# Mutating a nanobody against a bacterial heavy-metal-associated domain

The surface covered by the nanobody, on a bacterial heavy-metal-associated domain-containing protein, ran from a helix bearing charged and nonpolar side chains, across the neighbouring strands, to a glycine-containing loop. All structures and binding outcomes described here were predicted by computer, and none was measured.

Target sequence: MMIQEKFLVGGMTCSACSAHVQKAVEEQAGVQSVSVNLLTNSMKVEFDQNAVSEKEIIAAVEQEGYSSFRQS

Starting nanobody (VHH, 118 residues): QVQLQESGGGLVQAGGSLRLSCAASGYTVSRLLMGWYRQAPGKEREFVAAIFPLGDTAYADSVKGRFTISRDNAKNTVYLQMNSLKPEDTAVYYCAARIPYDYDNDYWGQGTQVTVSS

In silico complex, binder last:
Amino acid sequence: MMIQEKFLVGGMTCSACSAHVQKAVEEQAGVQSVSVNLLTNSMKVEFDQNAVSEKEIIAAVEQEGYSSFRQS
Amino acid sequence: QVQLQESGGGLVQAGGSLRLSCAASGYTVSRLLMGWYRQAPGKEREFVAAIFPLGDTAYADSVKGRFTISRDNAKNTVYLQMNSLKPEDTAVYYCAARIPYDYDNDYWGQGTQVTVSS
Repeated sequence: MMIQEKFLVGGMTCSACSAHVQKAVEEQAGVQSVSVNLLTNSMKVEFDQNAVSEKEIIAAVEQEGYSSFRQS
Repeated sequence: QVQLQESGGGLVQAGGSLRLSCAASGYTVSRLLMGWYRQAPGKEREFVAAIFPLGDTAYADSVKGRFTISRDNAKNTVYLQMNSLKPEDTAVYYCAARIPYDYDNDYWGQGTQVTVSS
């Protein structure tokens, strides 16, 4: 089942940082799309919740050295 | 084990200001992802503001420019300064925390009531 959720992302200081986060999340199996917003310190992720969990998305961000917190 | 205690809620006139506090124990606040959420009667809990370990912040669109989240590491406390308050800001405000790399636990305070009268 494809859903879209918004995540908070901390520690991004430039466009290279947002590209690293976007790539790391996009590489997770089950993620359809990622849109990272540096101005709001957030990202919108479309994913299949049967293939990937919110926890796995957060873990992908944190393994790159950034922070993530679910908006809801 | 992280424990969070909110304080500073109350009744305030529209246009007024209020500062909420969230005292943390059991973990250093500067290493936590800390945030404020609010829930009005009959509505879903919504995000208000967050502060990340590096000190960068995020805000909901509805509060941007009016609310400021900040941190006092010496007191192990996070604050929410709420200015230009509106009746629609009336809610129970919750402090929340997450430890980086801990994917199983979220920590929540008990909530503090903020009521904005016209």

Residues were numbered sequentially along each chain, without an antibody numbering scheme. The nanobody's CDR3 loop lay against the target's helix at K55, I58, A59 and E62. CDR1 and framework residues met the strand around target F69, while CDR2 covered target L8 to G11 and N41. Each candidate was made from, and compared with, the best design so far, called the working design.

## 1. Position 99

The first candidate changed I to R at position 99 in CDR3, where the isoleucine had no steady contact with the target. Computed binding was essentially unchanged, and the mutation was not kept. The arginine also found no lasting partner, which probably explained the indifference.

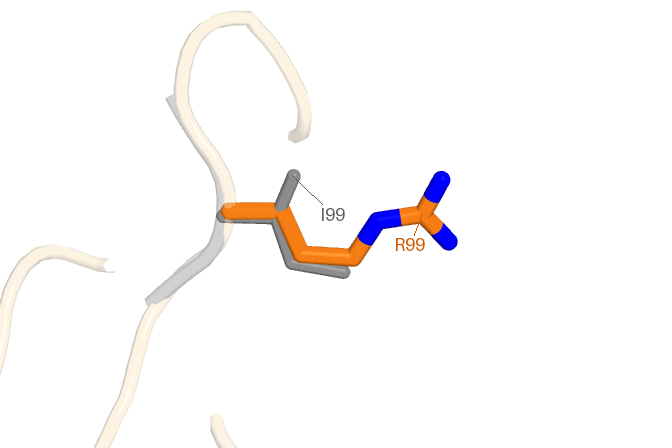
I to R at binder position 99, with the old side chain gray and the new one orange; target residues, blue in the close-ups, are too distant to appear here. These views use one predicted model apiece and draw its polar contacts as dashes; only those that persist from model to model count as bonds in the text.

## 2. Position 96

A to E at position 96 replaced a CDR3 alanine that only grazed target F69. Computed binding went down, and the candidate could not be placed reliably on the target. A carboxylate was probably a poor neighbour for the nonpolar ring.

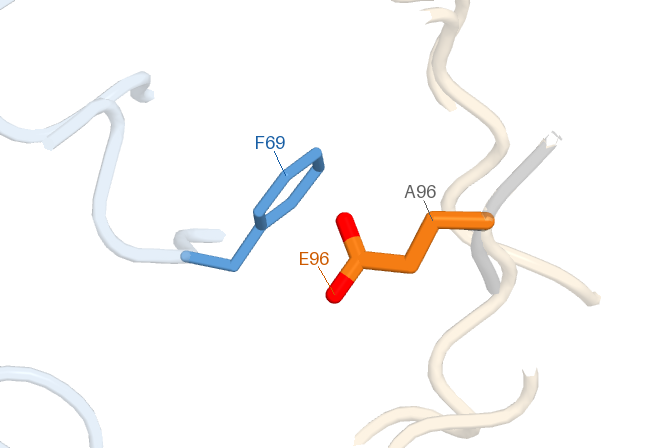
A to E at binder position 96, beside target F69.

## 3. Position 98

R to I at position 98 removed a CDR3 arginine that formed a salt bridge with target E62, hydrogen-bonded to the S68 backbone and rested against F69. The predicted loss was large, and no dependable binding arrangement emerged. Short, branched and nonpolar, isoleucine presumably could replace neither polar interaction.

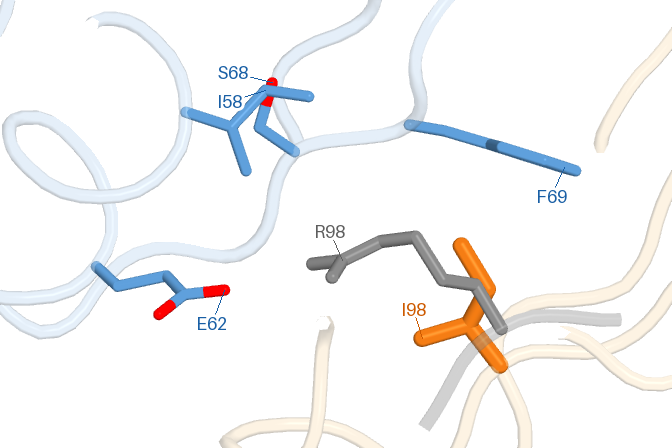
R to I at binder position 98, with target I58, E62, S68 and F69.

## 4. Positions 98, 99 and 100

This candidate combined R to K at position 98, I to R at position 99 and P to R at position 100. The old R98 engaged target E62, S68 and F69, I99 had no steady partner, and P100 brushed E62. Computed binding went up, and all three mutations entered the working design.

K98 retained the salt bridge and the F69 contact, though not the hydrogen bond to S68. R100 lay against target E62 and S67, R99 remained unengaged, and binder D106 now met F69. Extra positive charge near E62 may have helped, but no single mutation could be credited.

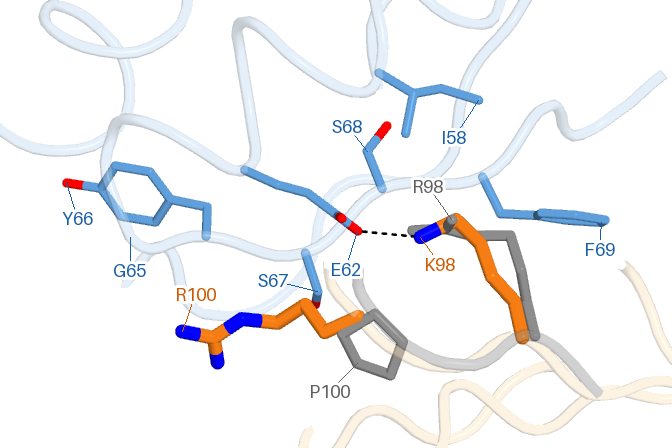
R to K at binder position 98 and P to R at position 100, with target residues including E62, S67, S68 and F69.

## 5. Position 56

In CDR2, D to E at position 56 lengthened an aspartate that hydrogen-bonded to the backbone of target G11. Computed binding fell sharply, leaving the binder's placement uncertain. Since the charge was preserved, the likely problem was geometry, as a backbone partner leaves little allowance for an extra methylene group.

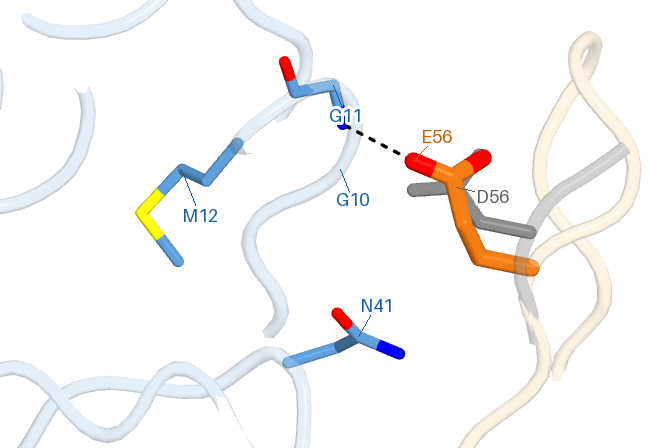
D to E at binder position 56, with target G10, G11, M12 and N41.

## 6. Position 96

A to L at position 96 replaced an alanine that by now had no steady target contact. The result was a predicted gain, and the mutation was carried forward. L96 settled against target F69. Together with the glutamate result, this suggested that added bulk was useful beside the ring provided it was nonpolar.

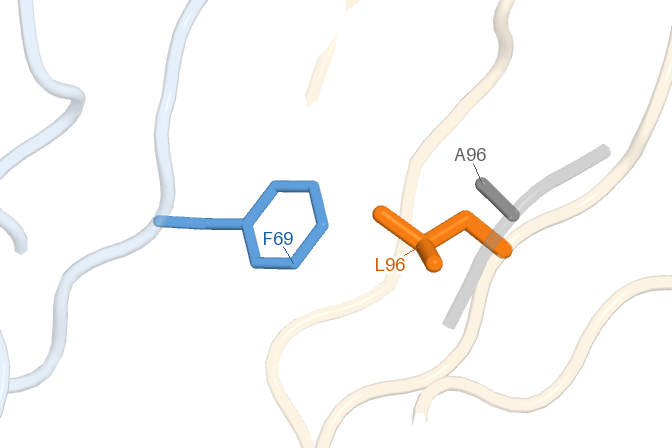
A to L at binder position 96, beside target F69.

## 7. Position 100

R to Y at position 100 replaced an arginine that, in the working design, lay against target E62 and hydrogen-bonded to the G65 backbone. A large predicted loss followed. The tyrosine touched target S67 instead, and binder L33 lost contact with S68. A neutral ring probably suited this acidic site less than a flexible, positive side chain did.

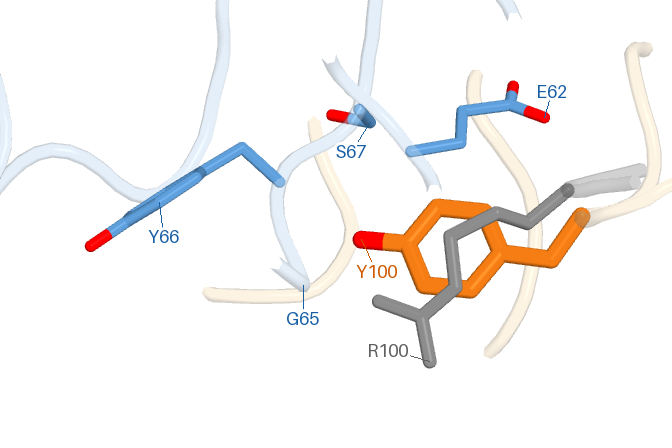
R to Y at binder position 100, with target E62, G65, Y66 and S67.

## 8. Positions 56, 58 and 103

D to E at position 56 was combined with A to N at position 58 and Y to S at position 103. D56 bonded to the target's G11 backbone, and A58 lightly touched L8, T40 and N41. Y103 covered target K55, I58 and A59, hydrogen-bonding to E62 and, through its backbone, to K55.

Computed binding dropped steeply, with no reliable model of the complex. E56 alone had already caused a large predicted loss, so the effects of the other two mutations could not be separated.

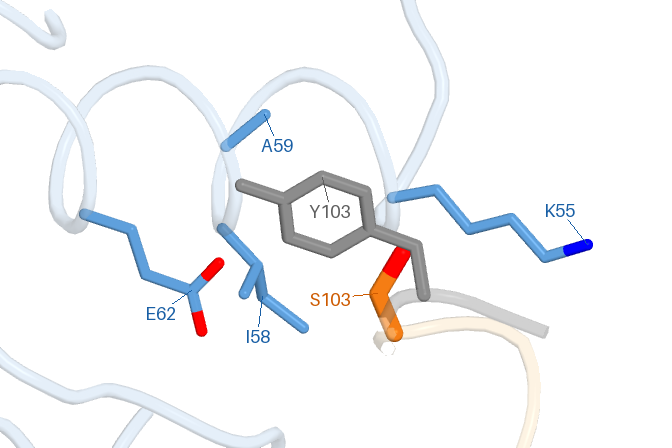
Y to S at binder position 103, with target K55, I58, A59 and E62.

## 9. Position 104

D to P at position 104 removed a CDR3 salt bridge to target K55. Computed binding went far down, and the binder had no well-defined placement. Proline restricts the backbone and lacks an amide hydrogen, so a distorted loop may have mattered more than the missing charge.

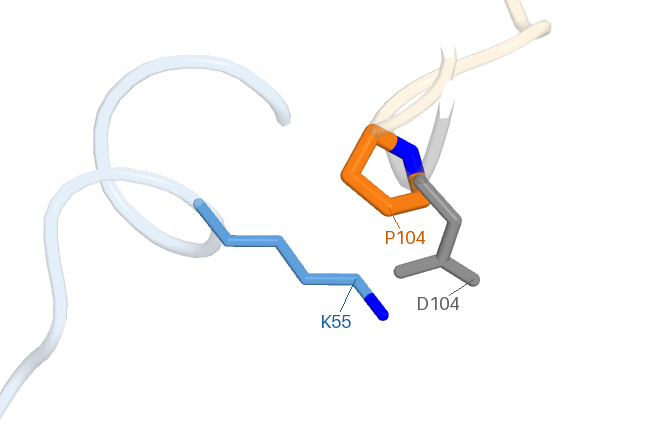
D to P at binder position 104, beside target K55.

## 10. Position 54

L to A at position 54 shortened a CDR2 leucine resting on target G11. This brought a predicted loss. The alanine made no steady contact, and binder L33 left target S68. Glycine leaves its backbone exposed, and covering it apparently took a longer side chain.

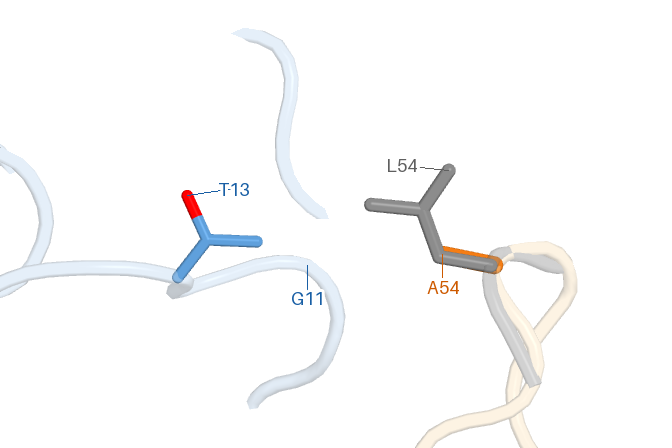
L to A at binder position 54, with target G11 and T13.

## 11. Position 33

In CDR1, L to I at position 33 altered the branching of a side chain lying against target S68. Computed binding went down substantially.

I33 met target S67 and F69 instead, while binder A50 gained contact with F69 and binder F52 with both. However, Y37 lost its hydrogen bond to the target's R70 backbone, L96 left F69, and K98 lost its salt bridge to E62. Branching nearer the backbone seemed to shift the binder's seating, and the new contacts did not compensate.

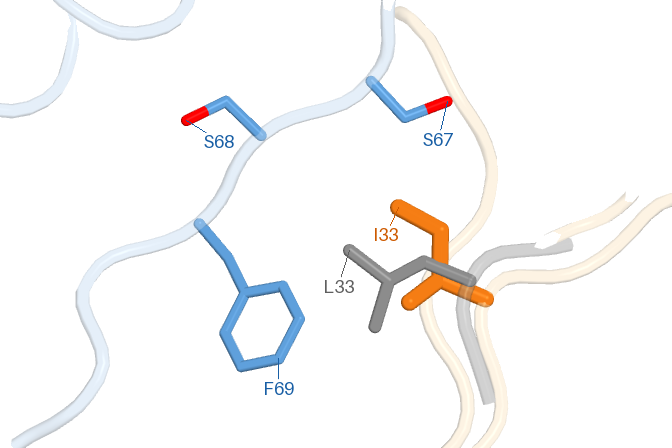
L to I at binder position 33, with target S67, S68 and F69.

## 12. Position 100

R to H at position 100 replaced the arginine engaging target E62 and the G65 backbone. The predicted loss was large. Histidine only skimmed target E62, Y66 and S67. Binder F52 gained contact with S67, but L33 left S68 and the K98 salt bridge disappeared. Like tyrosine, this mostly neutral ring probably lacked arginine's reach and charge.

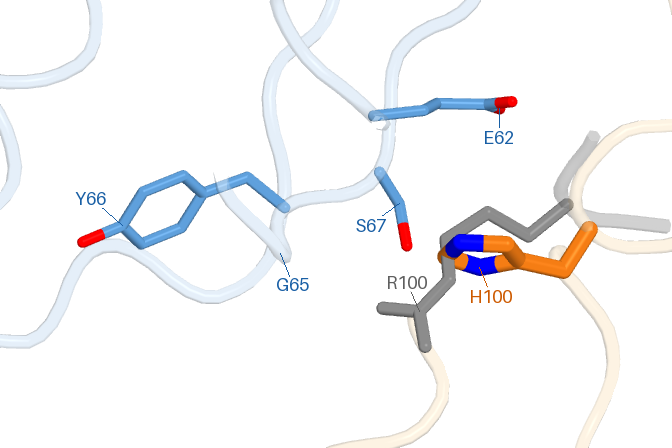
R to H at binder position 100, with target E62, G65, Y66 and S67.

## 13. Positions 54, 100 and 104

This candidate joined L to H at position 54, R to E at position 100 and D to T at position 104. The old residues respectively covered target G11, engaged E62 and G65, and paired with K55. Computed binding fell heavily, and no trustworthy arrangement was found. Repulsion between binder E100 and target E62 was plausible, although any of the mutations could have contributed.

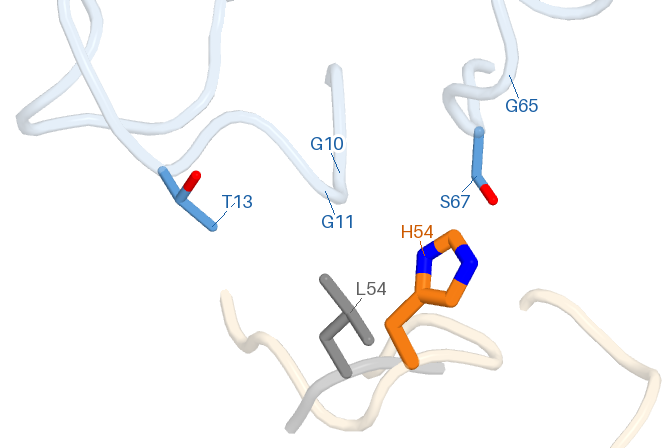
L to H at binder position 54, with target residues including G10, G11 and T13.

## 14. Position 56

D to E at position 56 was tried alone again, now with L96 present, replacing the aspartate bonded to the target's G11 backbone. The outcome was a large predicted loss and an unresolved placement. Added packing at target F69 evidently did not offset the presumed misfit of the longer acid.

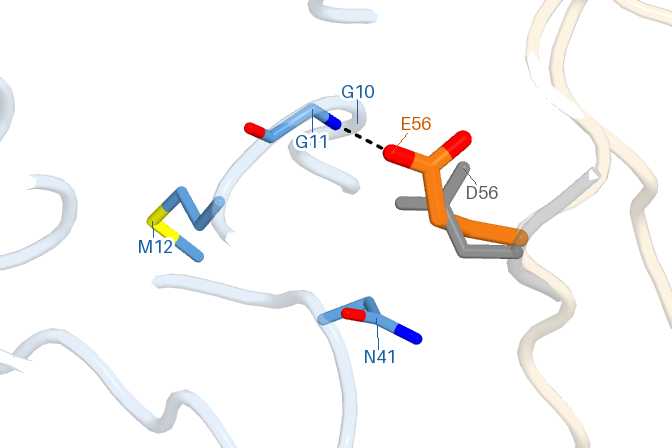
D to E at binder position 56, with target G10, G11, M12 and N41.

## 15. Position 103

Y to D at position 103 replaced the tyrosine that spanned target K55, I58 and A59 and hydrogen-bonded to K55 and E62. Computed binding declined severely, with no credible bound arrangement. Aspartate was probably too small to cover the helix's nonpolar patch, and would also have brought negative charge near target E62.

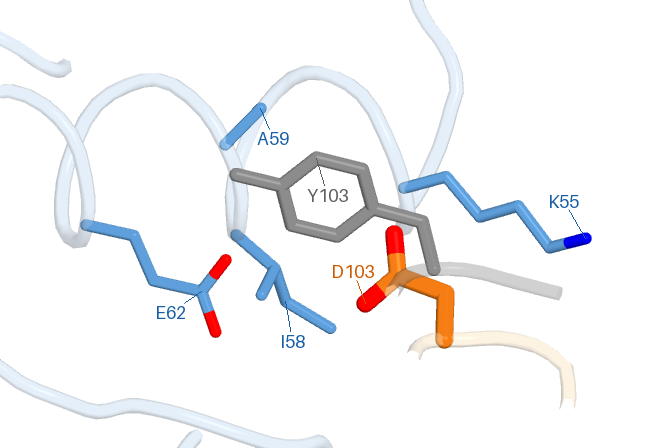
Y to D at binder position 103, with target K55, I58, A59 and E62.

## 16. Position 98

K to N at position 98 replaced the lysine that paired with target E62 and touched F69. Computed binding went down. N98 kept the F69 contact but not the salt bridge. Binder R100 moved its hydrogen bond from the backbone of target G65 to that of E62, while still lying against G65, and L33 left S68. As with isoleucine, the missing positive charge was a likely cause.

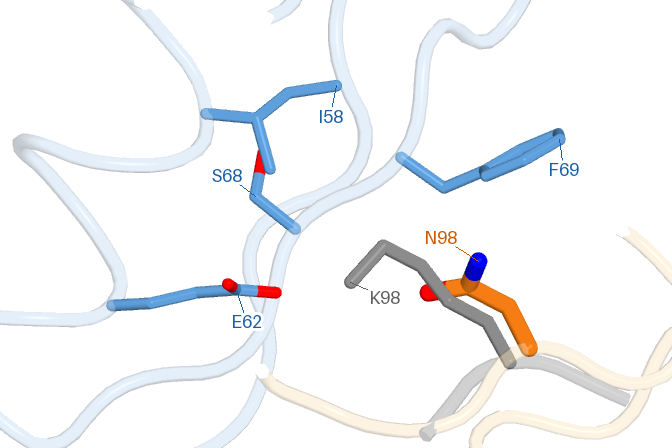
K to N at binder position 98, with target I58, E62, S68 and F69.

## 17. Position 106

D to G at position 106 removed a CDR3 aspartate lying against target F69. The predicted gain was large, and this candidate became the working design.

Glycine scarcely touched the ring. Binder K98 gained a hydrogen bond to the target's S68 backbone, and R100 switched its backbone partner from G65 to E62. Binder Y101 and Y103 each lost a hydrogen bond to E62, and D104 came near the like-charged target E54. These mixed changes did not explain the size of the gain, though removing a carboxylate beside F69 or freeing the loop may have helped.

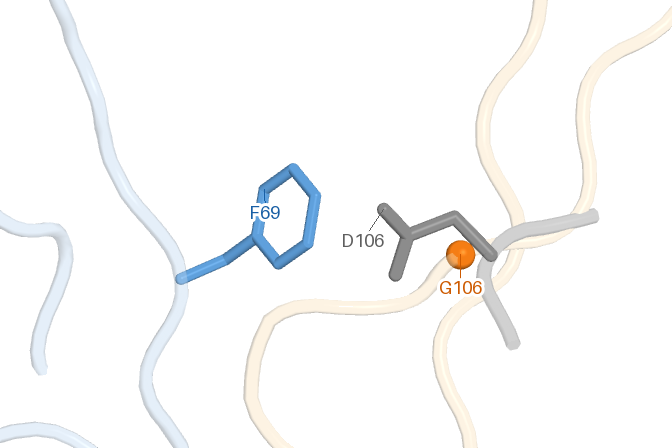
D to G at binder position 106, beside target F69.

## 18. Position 52

F to L at position 52 replaced a CDR2 ring lying across target L8, V9 and G10. Computed binding went down markedly, and the complex could not be modelled with confidence. Leucine kept the nonpolar character, so this stretch probably needed phenylalanine's broad, flat face.

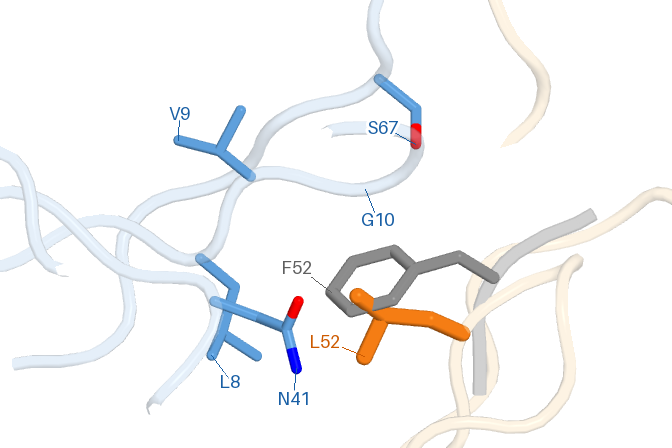
F to L at binder position 52, with target L8, V9, G10, N41 and S67.

## The final design and the target's preferences

Candidate 17 was the best design overall, with a confidently modelled interface and a large predicted gain over the start. It carried A to L at position 96, R to K at position 98, I to R at position 99, P to R at position 100 and D to G at position 106.

Final sequence: QVQLQESGGGLVQAGGSLRLSCAASGYTVSRLLMGWYRQAPGKEREFVAAIFPLGDTAYADSVKGRFTISRDNAKNTVYLQMNSLKPEDTAVYYCLAKRRYDYDNGYWGQGTQVTVSS

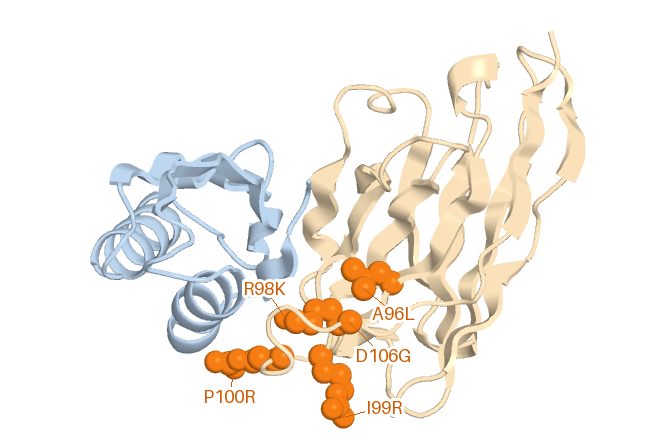
The final complex, with the target pale blue, the binder pale orange and the side chains that differ from the start as orange spheres.

The predictions favored nonpolar surroundings for target F69, supplied by binder L96 alongside framework Y37 and W108, which were never varied. Acids at binder positions 96 and 106 were disfavored, and leucine was preferred to isoleucine at position 33, on the same strand.

At the target's helix, the predictions favored long, positive side chains near E62: lysine or arginine at binder position 98, and arginine over tyrosine or histidine at position 100. They also favored Y103 over an acid for covering target K55, I58 and A59. Proline at position 104 was disfavored, although the final D104 touched K55 without a salt bridge. Position 99 appeared to matter little.

Along target L8 to G11, the predictions favored an aromatic ring at binder position 52, leucine's reach at position 54 and the short aspartate at position 56. Even conservative substitutions at positions 33, 52 and 56 brought large predicted losses, making them changes to avoid.